# Nanobody mutations against a pentapeptide repeat-containing protein

The target is a pentapeptide repeat-containing protein, and the sequence shown may be only one of its domains.

Target: MEKAPLSIKFPLSEQKGADYSDIDRIHLRKIAETSKVISPQEFQSILKNHQKFLKLDGGGGQWQTMNINGIILGIYLSKQSIPGQAILNNLQLDNLTLTGKFLPYANLVGILAENCDWNKVNLNHSLITDAMCQGTSFMGASCIGTDFSRSDLRRCSFRDANLKYADFENCNLEDADFTGARLEHARFPGAILKNVTY

Starting nanobody, with residues numbered straight along the chain: QVKLEESGGGLVQAGGSLRLSCAASGRTSRIYINGWFRQTPGKERELVAAILTSDGGTHYADSVKGRFTISRDNAKSTVYLQMNSLKPEDTAVYYCAATVRSSFLHYWGPGTQVTVSS

A model of the two together, with the target as the first chain:
């Protein structure tokens, strides 16, 4: 079992208290004001199309894979639109359950997903930037290389999550729980780290 | 907004060596993976080698293992491909690539021709 490395630094001097917090609140309010709701049926259709996108045999693109230090990384080679990829940006998802769903390489920029149960979700290499995810549980989730930048992640649980190479630049992580999480090479520049457990 | 420029391609005899360089400019601090791909006419680009910017972990295609070495100078944001024991089958346009965590986009250089004569 691997726990967060003791060498991971949570630099308190990089926290941008009230000044940066005010900018974050204005930005996140704009996201909430533009969020749209989708039906569970629409969501299931998006998930089905995403599975086609992930297939190597032409479900929408060309994948080549690599294995670096035991991490399987896919490179999508098409320069055109990414057909079938889950595009969930700017959606309100807090009435949907993503528990256990397989959603690597998905676009979740600007989502509203507060107090959700996303335990054991696979979001490897996904974009979850500029999101409002306060109180959401990612317990046991796989978020390798996931970009959470500029998101409000206060009170999130990342217990036992795999967060290797994840990017938390400028996130609000106050009261977040990283107990048992794998944080090798995760980045935290400018993150708010008050009362973080690990 | 990452720009990539390859250099070092050219004509070489089989058994020879070349060193390709790829300089990155722009918002390079978010580059997560650098890689080299190659492409022959009528075929898709294929991965040759890749390196993680964080710890230097590497991946090589089976066809180049033991002959090619990828490396990166983090201070210069420059990635290199040392190609030794070149074979005519290595003839291709070689593309430098960069992947950033903040997007699904892979930034590509314009490519450099490597020609290995028998």
């Amino acid at each position: 079992m691997e726990k967060a490395p003791l060498s991971i630094k949570f630099p308190l001097s990089e926290q941008k208290g009230a000044d940066y917090s005010d900018i974050d609140r204005i930005h996140l309010r704009k996201i909430a004001e533009t969020s749209k709701v989708i039906s569970p049926q629409e969501f299931q259709s998006i998930l089905k199309n995403h599975q086609k996108f992930l297939k190597l045999d032409g479900g929408g693109g060309q994948w080549q894979t690599m294995n670096i230090n035991g991490i399987i990384l896919g490179i999508y080679l098409s320069k055109q639109s990414i057909p079938g990829q889950a595009i969930l940006n700017n959606l309100q998802l807090d009435n949907l359950t993503l528990t256990g769903k397989f959603l690597p390489y998905a676009n979740l920029v600007g989502i509203l997903a507060e107090n959700c149960d996303w335990n054991k979700v696979n979001l490897n290499h996904s974009l979850i930037t500029d999101a409002m995810c306060q109180g959401t549980s990612f317990m046991g989730a796989s978020c390798i290389g996931t970009d959470f930048s500029r998101s409000d992640l206060r009170r999130c649980s990342f217990r036992d999550a795999n967060l290797k190479y994840a990017d938390f630049e400028n996130c609000n992580l106050e009261d977040a729980d990283f107990t048992g999480a794998r944080l090798e090479h995760a980045r935290f520049p400018g993150a708010i780290l008050k009362n973080v457990t690990y | 907004q990452v720009k990539l420029e390859e250099s070092g391609g050219g004509l070489v005899q089989a058994g020879g060596s070349l060193r390709l360089s790829c300089a990155a400019s722009g918002r390079t601090s978010r580059i997560y993976i650098n890689g080299w791909f190659r492409q022959t006419p009528g075929k898709e680009r294929e991965l040759v080698a890749a390196i993680l910017t964080s710890d230097g972990g590497t991946h090589y295609a089976d066809s180049v293992k033991g002959r090619f070495t990828i490396s990166r100078d983090n201070a210069k944001s420059t990635v290199y491909l040392q190609m030794n024991s070149l074979k005519p089958e290595d003839t291709a346009v070689y593309y430098c690539a960069a992947t950033v965590r903040s997007s699904f986009l892979h930034y590509w250089g314009p490519g450099t021709q490597v020609t290995v004569s028998s």

Structures and binding outcomes alike are a prediction model's reasonable guesses, not measurements.

## Histidine 59 to methionine

His59 sits in CDR2. In the starting design its side chain packed against the target's Met66 and Ile68 and hydrogen-bonded to the backbone of the target's Asn67. The mutation put methionine there.

With this change, binding to the target would probably be compromised, so the starting design remained the working design. The model gave no reliable placement for Met59. A likely reason is that methionine can fill space beside nonpolar neighbors but is a poor stand-in for histidine's hydrogen bond.

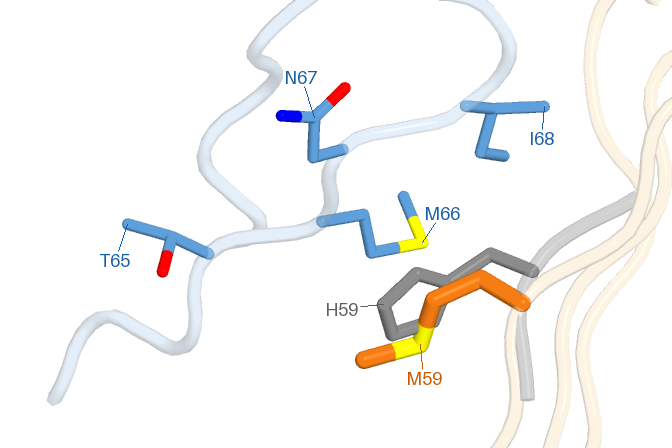
Close-up of histidine 59 to methionine near the target's Thr65, Met66, Asn67 and Ile68, with the old side chain gray, the new one orange and the target's residues blue. Dashes in these pictures mark polar contacts in a single prediction; the text counts only contacts that most of the models share.

## Serine 102 to glycine

Ser102 is in CDR3, where it only came near the target's Leu127 and Asp147. The mutation removed its side chain.

Scored against the working design, this variant was judged the better predicted binder, and Gly102 was carried forward. The model now showed a backbone-to-backbone hydrogen bond between Gly102 and the target's Gly145. Nearby, the binder's Phe104 gained packing against the target's Phe53 and Tyr76. Perhaps the smaller, more flexible residue let the loop settle closer.

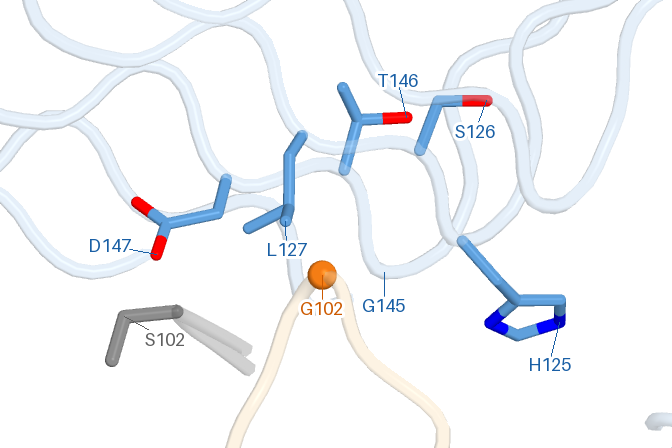
Close-up of serine 102 to glycine, with the old binder laid onto the new pose, near the target's His125, Ser126, Leu127, Gly145, Thr146 and Asp147.

## Histidine 106 to phenylalanine

His106, also in CDR3, packed against the target's Ile75. The mutation swapped one ring for a larger, fully nonpolar one.

Predicted binding after this change was unchanged, tentatively, and the working design kept His106. Phe106 still packed against Ile75. Elsewhere, the binder's Phe104 gained a backbone-to-backbone hydrogen bond with the target's Tyr76, but Ile33 lost its packing on Leu73 and Arg30 came close to the target's like-charged Arg150. These shifts may simply have offset one another.

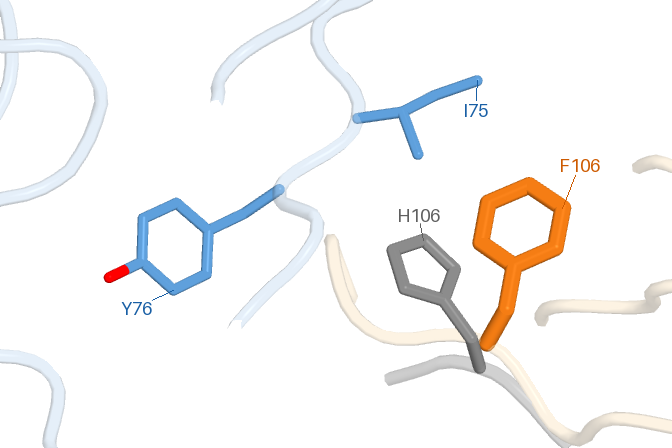
Close-up of histidine 106 to phenylalanine near the target's Ile75 and Tyr76.

## Tyrosine 32 to leucine with isoleucine 33 to leucine

These two mutations were made together in CDR1. Tyr32 packed against the target's Leu73 and Tyr165, and Ile33 packed against Leu73.

The double variant was thought to leave the binder better able to bind the target, and both leucines were carried forward. Leu32 kept its packing on Tyr165 but lost Leu73. Leu33 sat near Met66, Ile68, Leu73 and Ile75 without packing firmly on any of them. Those contacts don't explain the predicted gain, and nothing here shows which leucine was responsible.

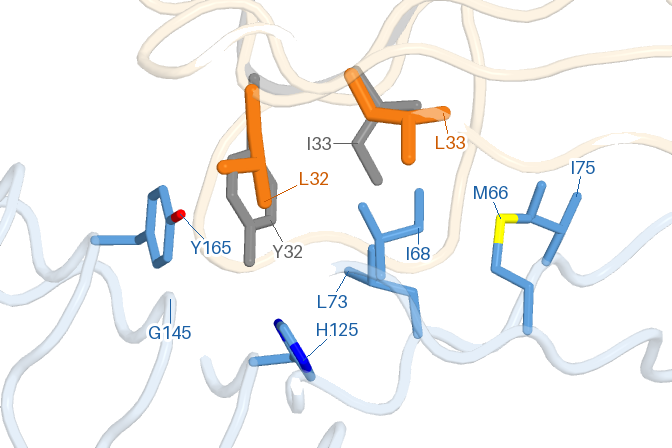
Close-up of tyrosine 32 to leucine and isoleucine 33 to leucine near the target's Met66, Ile68, Leu73, Ile75, His125, Gly145 and Tyr165.

## Arginine 101 to glycine

Arg101 in CDR3 had a busy role. Its side chain hydrogen-bonded to the backbone of the target's Tyr165 and His185 and packed on Asp167 and Arg187, the latter despite their like charges. Glycine took its place.

With this mutation, the predicted affinity slipped a long way, and the working design kept Arg101. No dependable pose came out for Gly101. Glycine has no side chain to replace the lost hydrogen bonds or positive charge, which probably accounts for the drop.

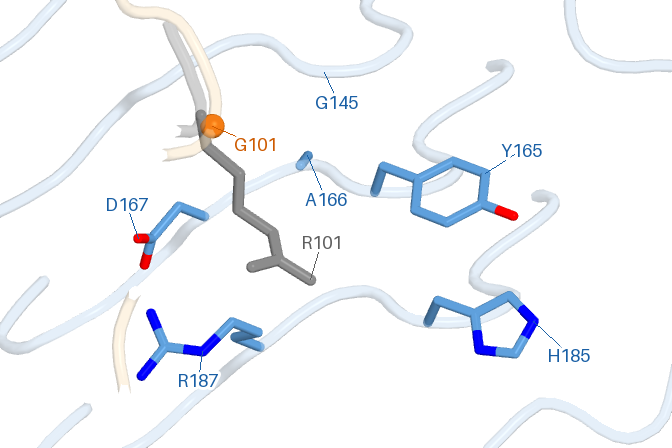
Close-up of arginine 101 to glycine near the target's Gly145, Tyr165, Ala166, Asp167, His185 and Arg187.

## Phenylalanine 104 to tyrosine

Phe104, in CDR3, packed among the target's Phe53, Trp63, Tyr76, Gln85 and Tyr105. The mutation added a hydroxyl group to the ring.

This change would probably leave binding untouched, so Phe104 stayed. Tyr104 packed against the same five residues, and the binder's Leu52 gained packing on the target's Leu73. The shared aromatic ring likely matters more than the hydroxyl, which picked up no hydrogen bond in the model.

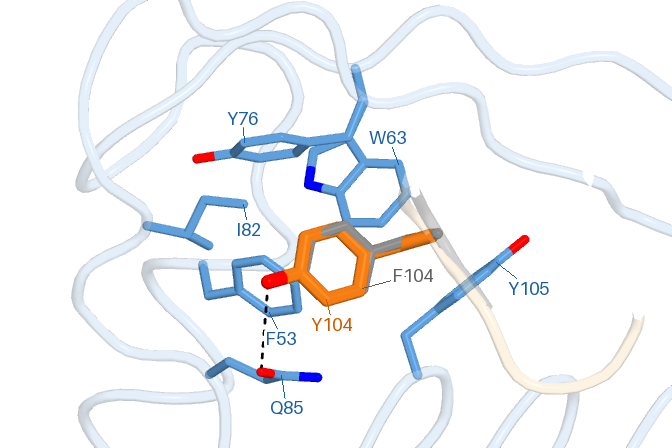
Close-up of phenylalanine 104 to tyrosine near the target's Phe53, Trp63, Tyr76, Ile82, Gln85 and Tyr105.

## Arginine 101 to lysine

This variant returned to Arg101, with its side-chain hydrogen bonds to the backbone of Tyr165 and His185 and its packing on Asp167 and Arg187. Lysine keeps the positive charge but has a different end group.

Scored against the working design, it was judged a far worse predicted binder, and Arg101 stayed. Lys101 had no trustworthy position in the model. Charge alone seems not to be enough here; arginine's broader capacity for hydrogen bonding may be what counts.

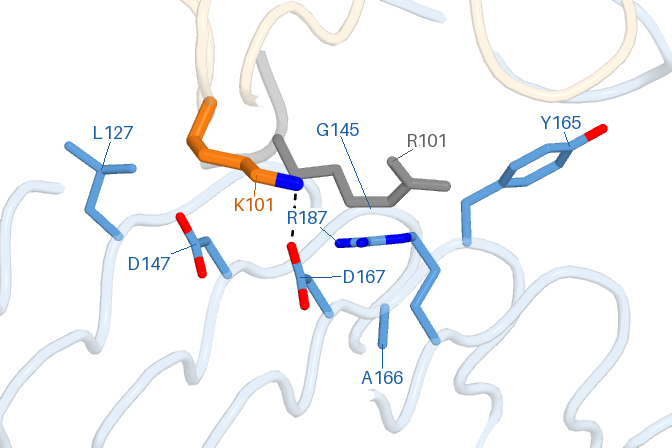
Close-up of arginine 101 to lysine near the target's Leu127, Gly145, Asp147, Tyr165, Ala166, Asp167 and Arg187.

## Serine 29 to tyrosine

Ser29 lies in CDR1 and made only slight contact with the target's Arg187. The mutation replaced a small side chain with a large aromatic one.

Predicted binding after this change was greatly reduced, tentatively, and Ser29 was kept. The model could not place Tyr29 with confidence. The added bulk may not fit at this edge of the interface.

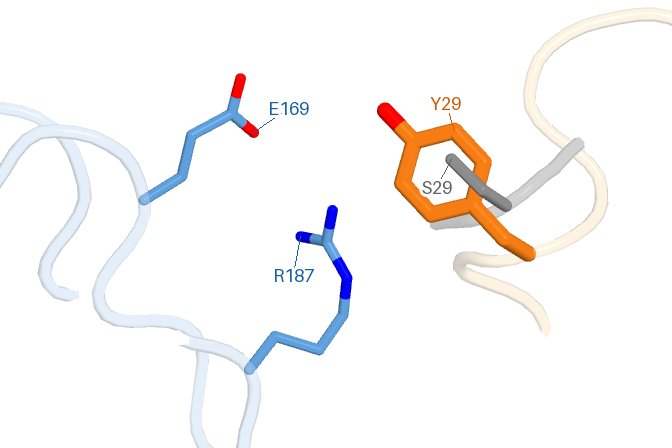
Close-up of serine 29 to tyrosine near the target's Glu169 and Arg187.

## Arginine 30 to lysine

Arg30, the next CDR1 residue, formed salt bridges with the target's Asp147 and Asp167 while sitting close to the like-charged Arg187. Lysine again preserved the positive charge.

This variant was thought to leave the binder better able to bind the target, so Lys30 joined the working design. Lys30 held both salt bridges, added one with Glu169 and hydrogen-bonded to Ser149, though Arg187 was still close. The binder's Arg101 lost its hydrogen bond to the backbone of His185. The extra polar contacts plausibly outweighed that loss.

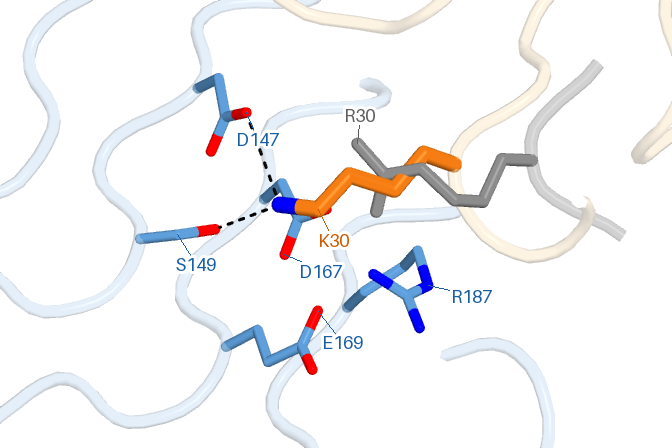
Close-up of arginine 30 to lysine near the target's Asp147, Ser149, Asp167, Glu169 and Arg187.

## Threonine 99 to aspartate

Thr99 is in CDR3 and had no lasting contact with the target. The mutation introduced a negative charge.

With aspartate here, the predicted affinity slipped badly, and Thr99 was retained. Asp99 had no reliable pose. The nearest target side chain of note is Ile75, and a charged group probably sits poorly beside such a nonpolar one.

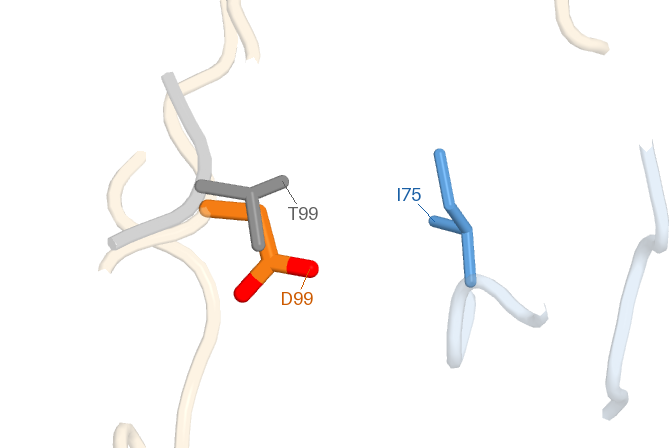
Close-up of threonine 99 to aspartate near the target's Ile75.

## Arginine 101 to methionine

By now Arg101 hydrogen-bonded through its side chain to the backbone of Tyr165 and packed on Asp167 and Arg187. Methionine is long too, but uncharged.

This mutation would probably leave binding severely compromised, and Arg101 stayed. Met101 packed only on Asp167, while the binder's His106 gained a hydrogen bond to the backbone of the target's Tyr76. Length without charge or hydrogen bonding appears inadequate at this position.

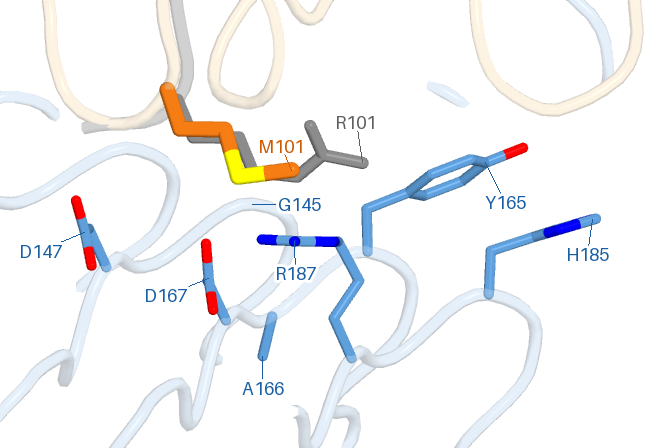
Close-up of arginine 101 to methionine near the target's Gly145, Asp147, Tyr165, Ala166, Asp167, His185 and Arg187.

## Arginine 27 to lysine

Arg27, in CDR1, formed a salt bridge with the target's Glu169. The mutation kept its charge.

Scored against the working design, this variant was judged equivalent in predicted binding, and Arg27 stayed. Lys27 made no lasting contact. The lost salt bridge may have mattered little because Lys30 already paired with Glu169.

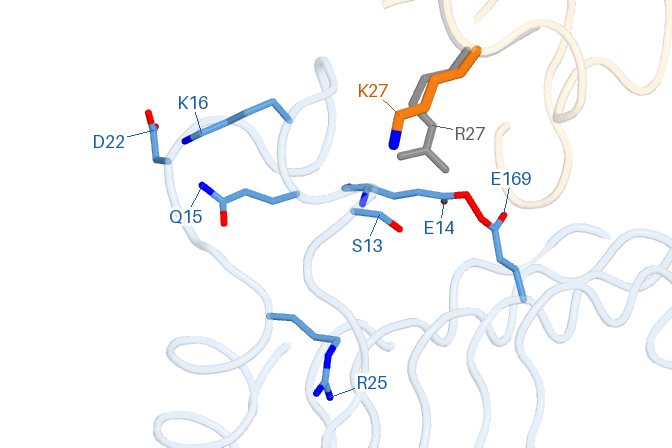
Close-up of arginine 27 to lysine near the target's Ser13, Glu14, Gln15, Lys16, Asp22, Arg25 and Glu169.

## Histidine 106 to proline

In the current working design, His106 no longer held a steady contact with the target. Proline is smaller, nonpolar and rigid.

Predicted binding after this change was improved, tentatively, and Pro106 was carried forward. It packed against the target's Ile75, as did the binder's Thr99. Phe37 gained packing on Gln64, and Arg101 regained its side-chain hydrogen bond to the backbone of His185. Since Phe106 had also packed on Ile75 without a predicted gain, proline's rigidity may have contributed.

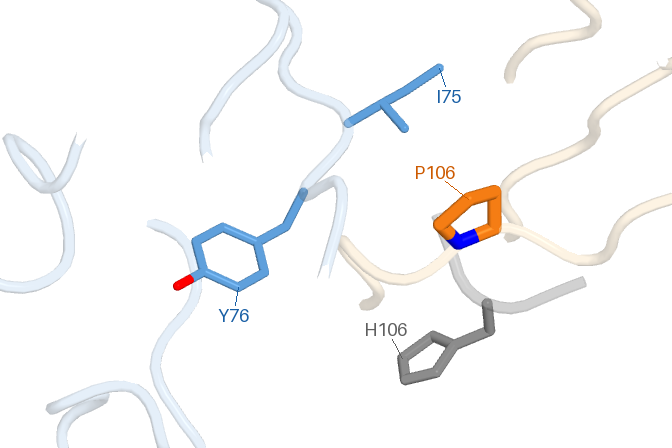
Close-up of histidine 106 to proline near the target's Ile75 and Tyr76.

## Serine 54 to alanine

Ser54 in CDR2 packed against the target's His185. The mutation removed its hydroxyl group.

The variant was thought to leave the binder better able to bind the target, and Ala54 entered the working design. Ala54 packed on both Tyr165 and His185. Against that, Ser29 lost a hydrogen bond from its backbone to Arg187, and Arg101 again lost the one to the backbone of His185. A small nonpolar side chain may simply suit these two rings better.

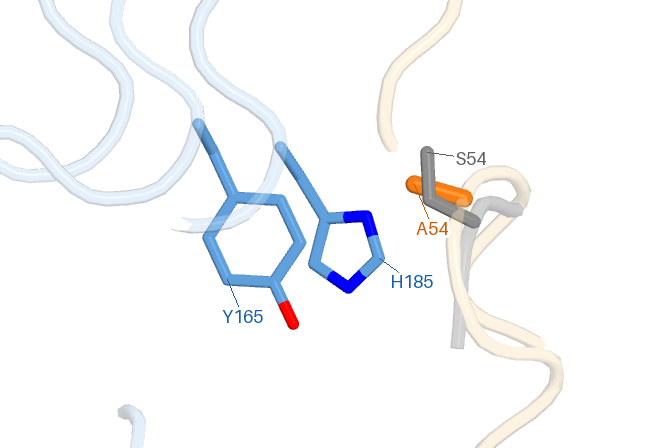
Close-up of serine 54 to alanine near the target's Tyr165 and His185.

## Arginine 101 to aspartate

Arg101 still hydrogen-bonded to the backbone of Tyr165 and packed on Asp167 and Arg187. Aspartate reverses its charge.

With this mutation, the predicted affinity slipped drastically, and Arg101 was kept. Asp101 packed on Gly145 and Asp147 instead, and the binder's Ser29 lost a hydrogen bond to Arg187. Placing a negative charge beside the target's acidic residues is the likely problem.

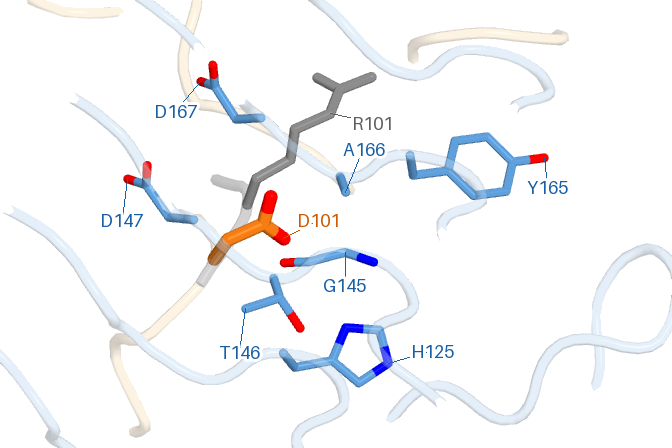
Close-up of arginine 101 to aspartate near the target's His125, Gly145, Thr146, Asp147, Tyr165, Ala166 and Asp167.

## Threonine 58 to methionine

Thr58, in CDR2, only skirted the target's Ile68. Methionine offered a longer, nonpolar side chain.

The change would probably leave binding untouched, and Thr58 stayed. Met58 came no closer to forming a firm contact with Ile68, which fits the flat prediction.

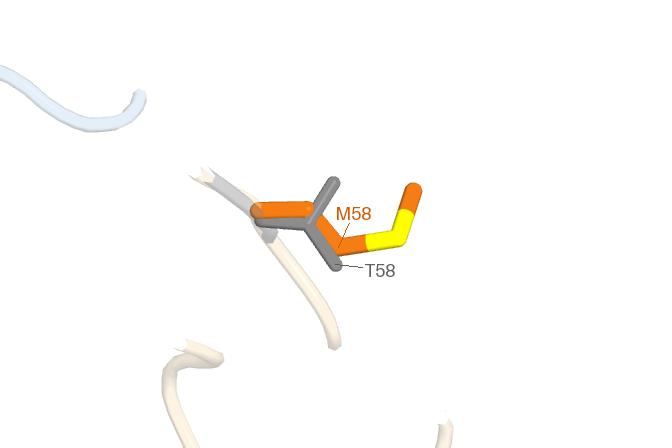
Close-up of threonine 58 to methionine, with no target residue close enough to be drawn.

## Lysine 30 to asparagine with glycine 57 to valine

Lys30 formed salt bridges with the target's Asp147, Asp167 and Glu169 and hydrogen-bonded to Ser149. Gly57, in CDR2, lay near Ile68 and Asn69. Both were changed at once.

Scored against the working design, the double variant was judged the worse predicted binder, and neither mutation was kept. Asn30 was left only near Asp167 and Arg187, while Val57 packed on Asn69. Ala50 gained packing on Met66, but Leu33 lost Met66 and Ile75, and Leu47 lost Gln64. Losing the positive charge at position 30 is a plausible cause, though the pair was never separated.

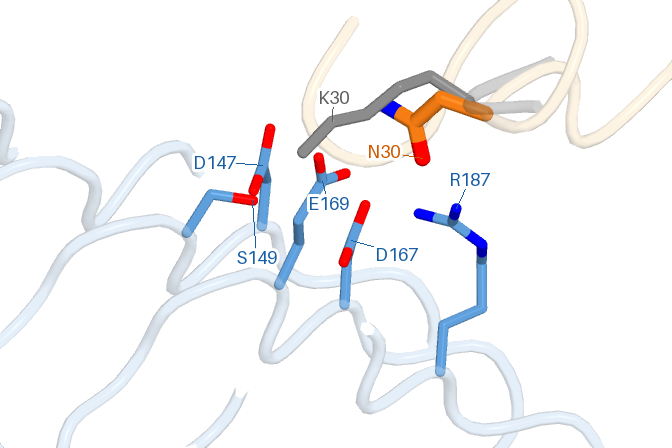
Close-up of lysine 30 to asparagine near the target's Asp147, Ser149, Asp167, Glu169 and Arg187.

## Aspartate 55 to serine

Asp55, in CDR2, hydrogen-bonded to the target's Asn69 and Tyr165 and packed on His185. Serine is smaller and uncharged.

Predicted binding after this change was unchanged, tentatively, and Asp55 stayed. Ser55 kept the hydrogen bond to Tyr165 and packed on Tyr165 and His185, but lost Asn69. The retained contacts may have been enough.

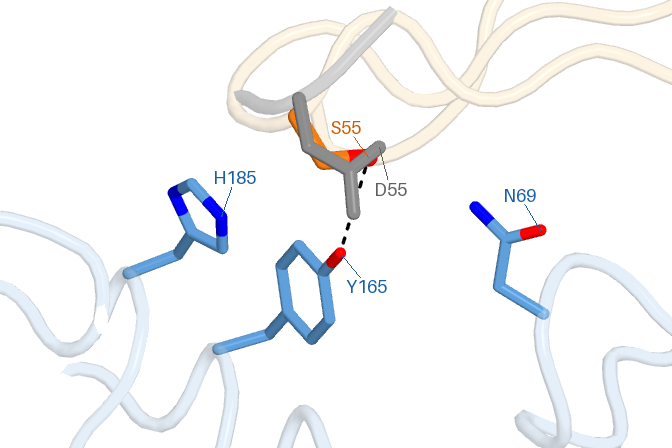
Close-up of aspartate 55 to serine near the target's Asn69, Tyr165 and His185.

## The final design

The best design overall was the one reached with Ala54. It carries Lys30, Leu32, Leu33, Ala54, Gly102 and Pro106, and is predicted to bind far better than the starting nanobody.

Final nanobody: QVKLEESGGGLVQAGGSLRLSCAASGRTSKILLNGWFRQTPGKERELVAAILTADGGTHYADSVKGRFTISRDNAKSTVYLQMNSLKPEDTAVYYCAATVRGSFLPYWGPGTQVTVSS

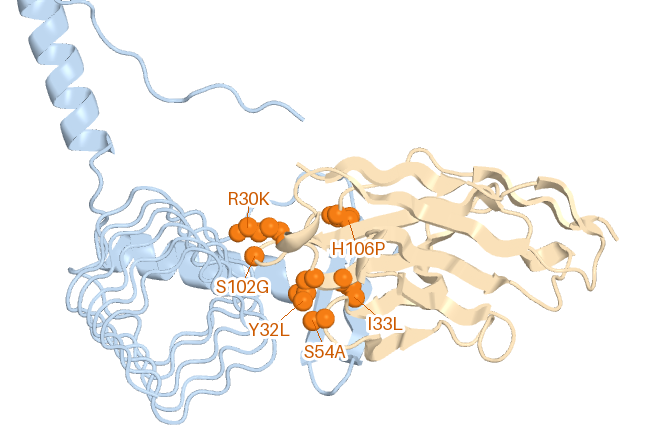
The whole final complex, with the target pale blue, the binder pale orange and the side chains that differ from the start as orange spheres.

## What this target wants from a binder

The predictions favor arginine at binder position 101 above all. Glycine, lysine, methionine and aspartate were each forecast to be far worse, so neither charge nor length alone replaces it beside the target's Tyr165, Asp167 and Arg187.

At position 30, lysine suits the acidic group of Asp147, Asp167 and Glu169 and was favored over arginine. Asparagine looked poor, but only alongside valine 57. Position 104 wants an aromatic ring, phenylalanine or tyrosine, among Phe53, Trp63, Tyr76, Gln85 and Tyr105.

Around the target's nonpolar strand residues, the predictions favor leucine at 32 and 33, taken as a pair, and proline at 106; phenylalanine at 106 brought no gain over histidine. Histidine 59 is worth keeping over methionine. Small residues fit best where tested: glycine at 102 and alanine at 54.

Avoid bulky tyrosine at 29 and a negative charge at 99 or 101. Positions 27, 55 and 58 tolerated the single changes tried, so they look like less promising places to seek large gains.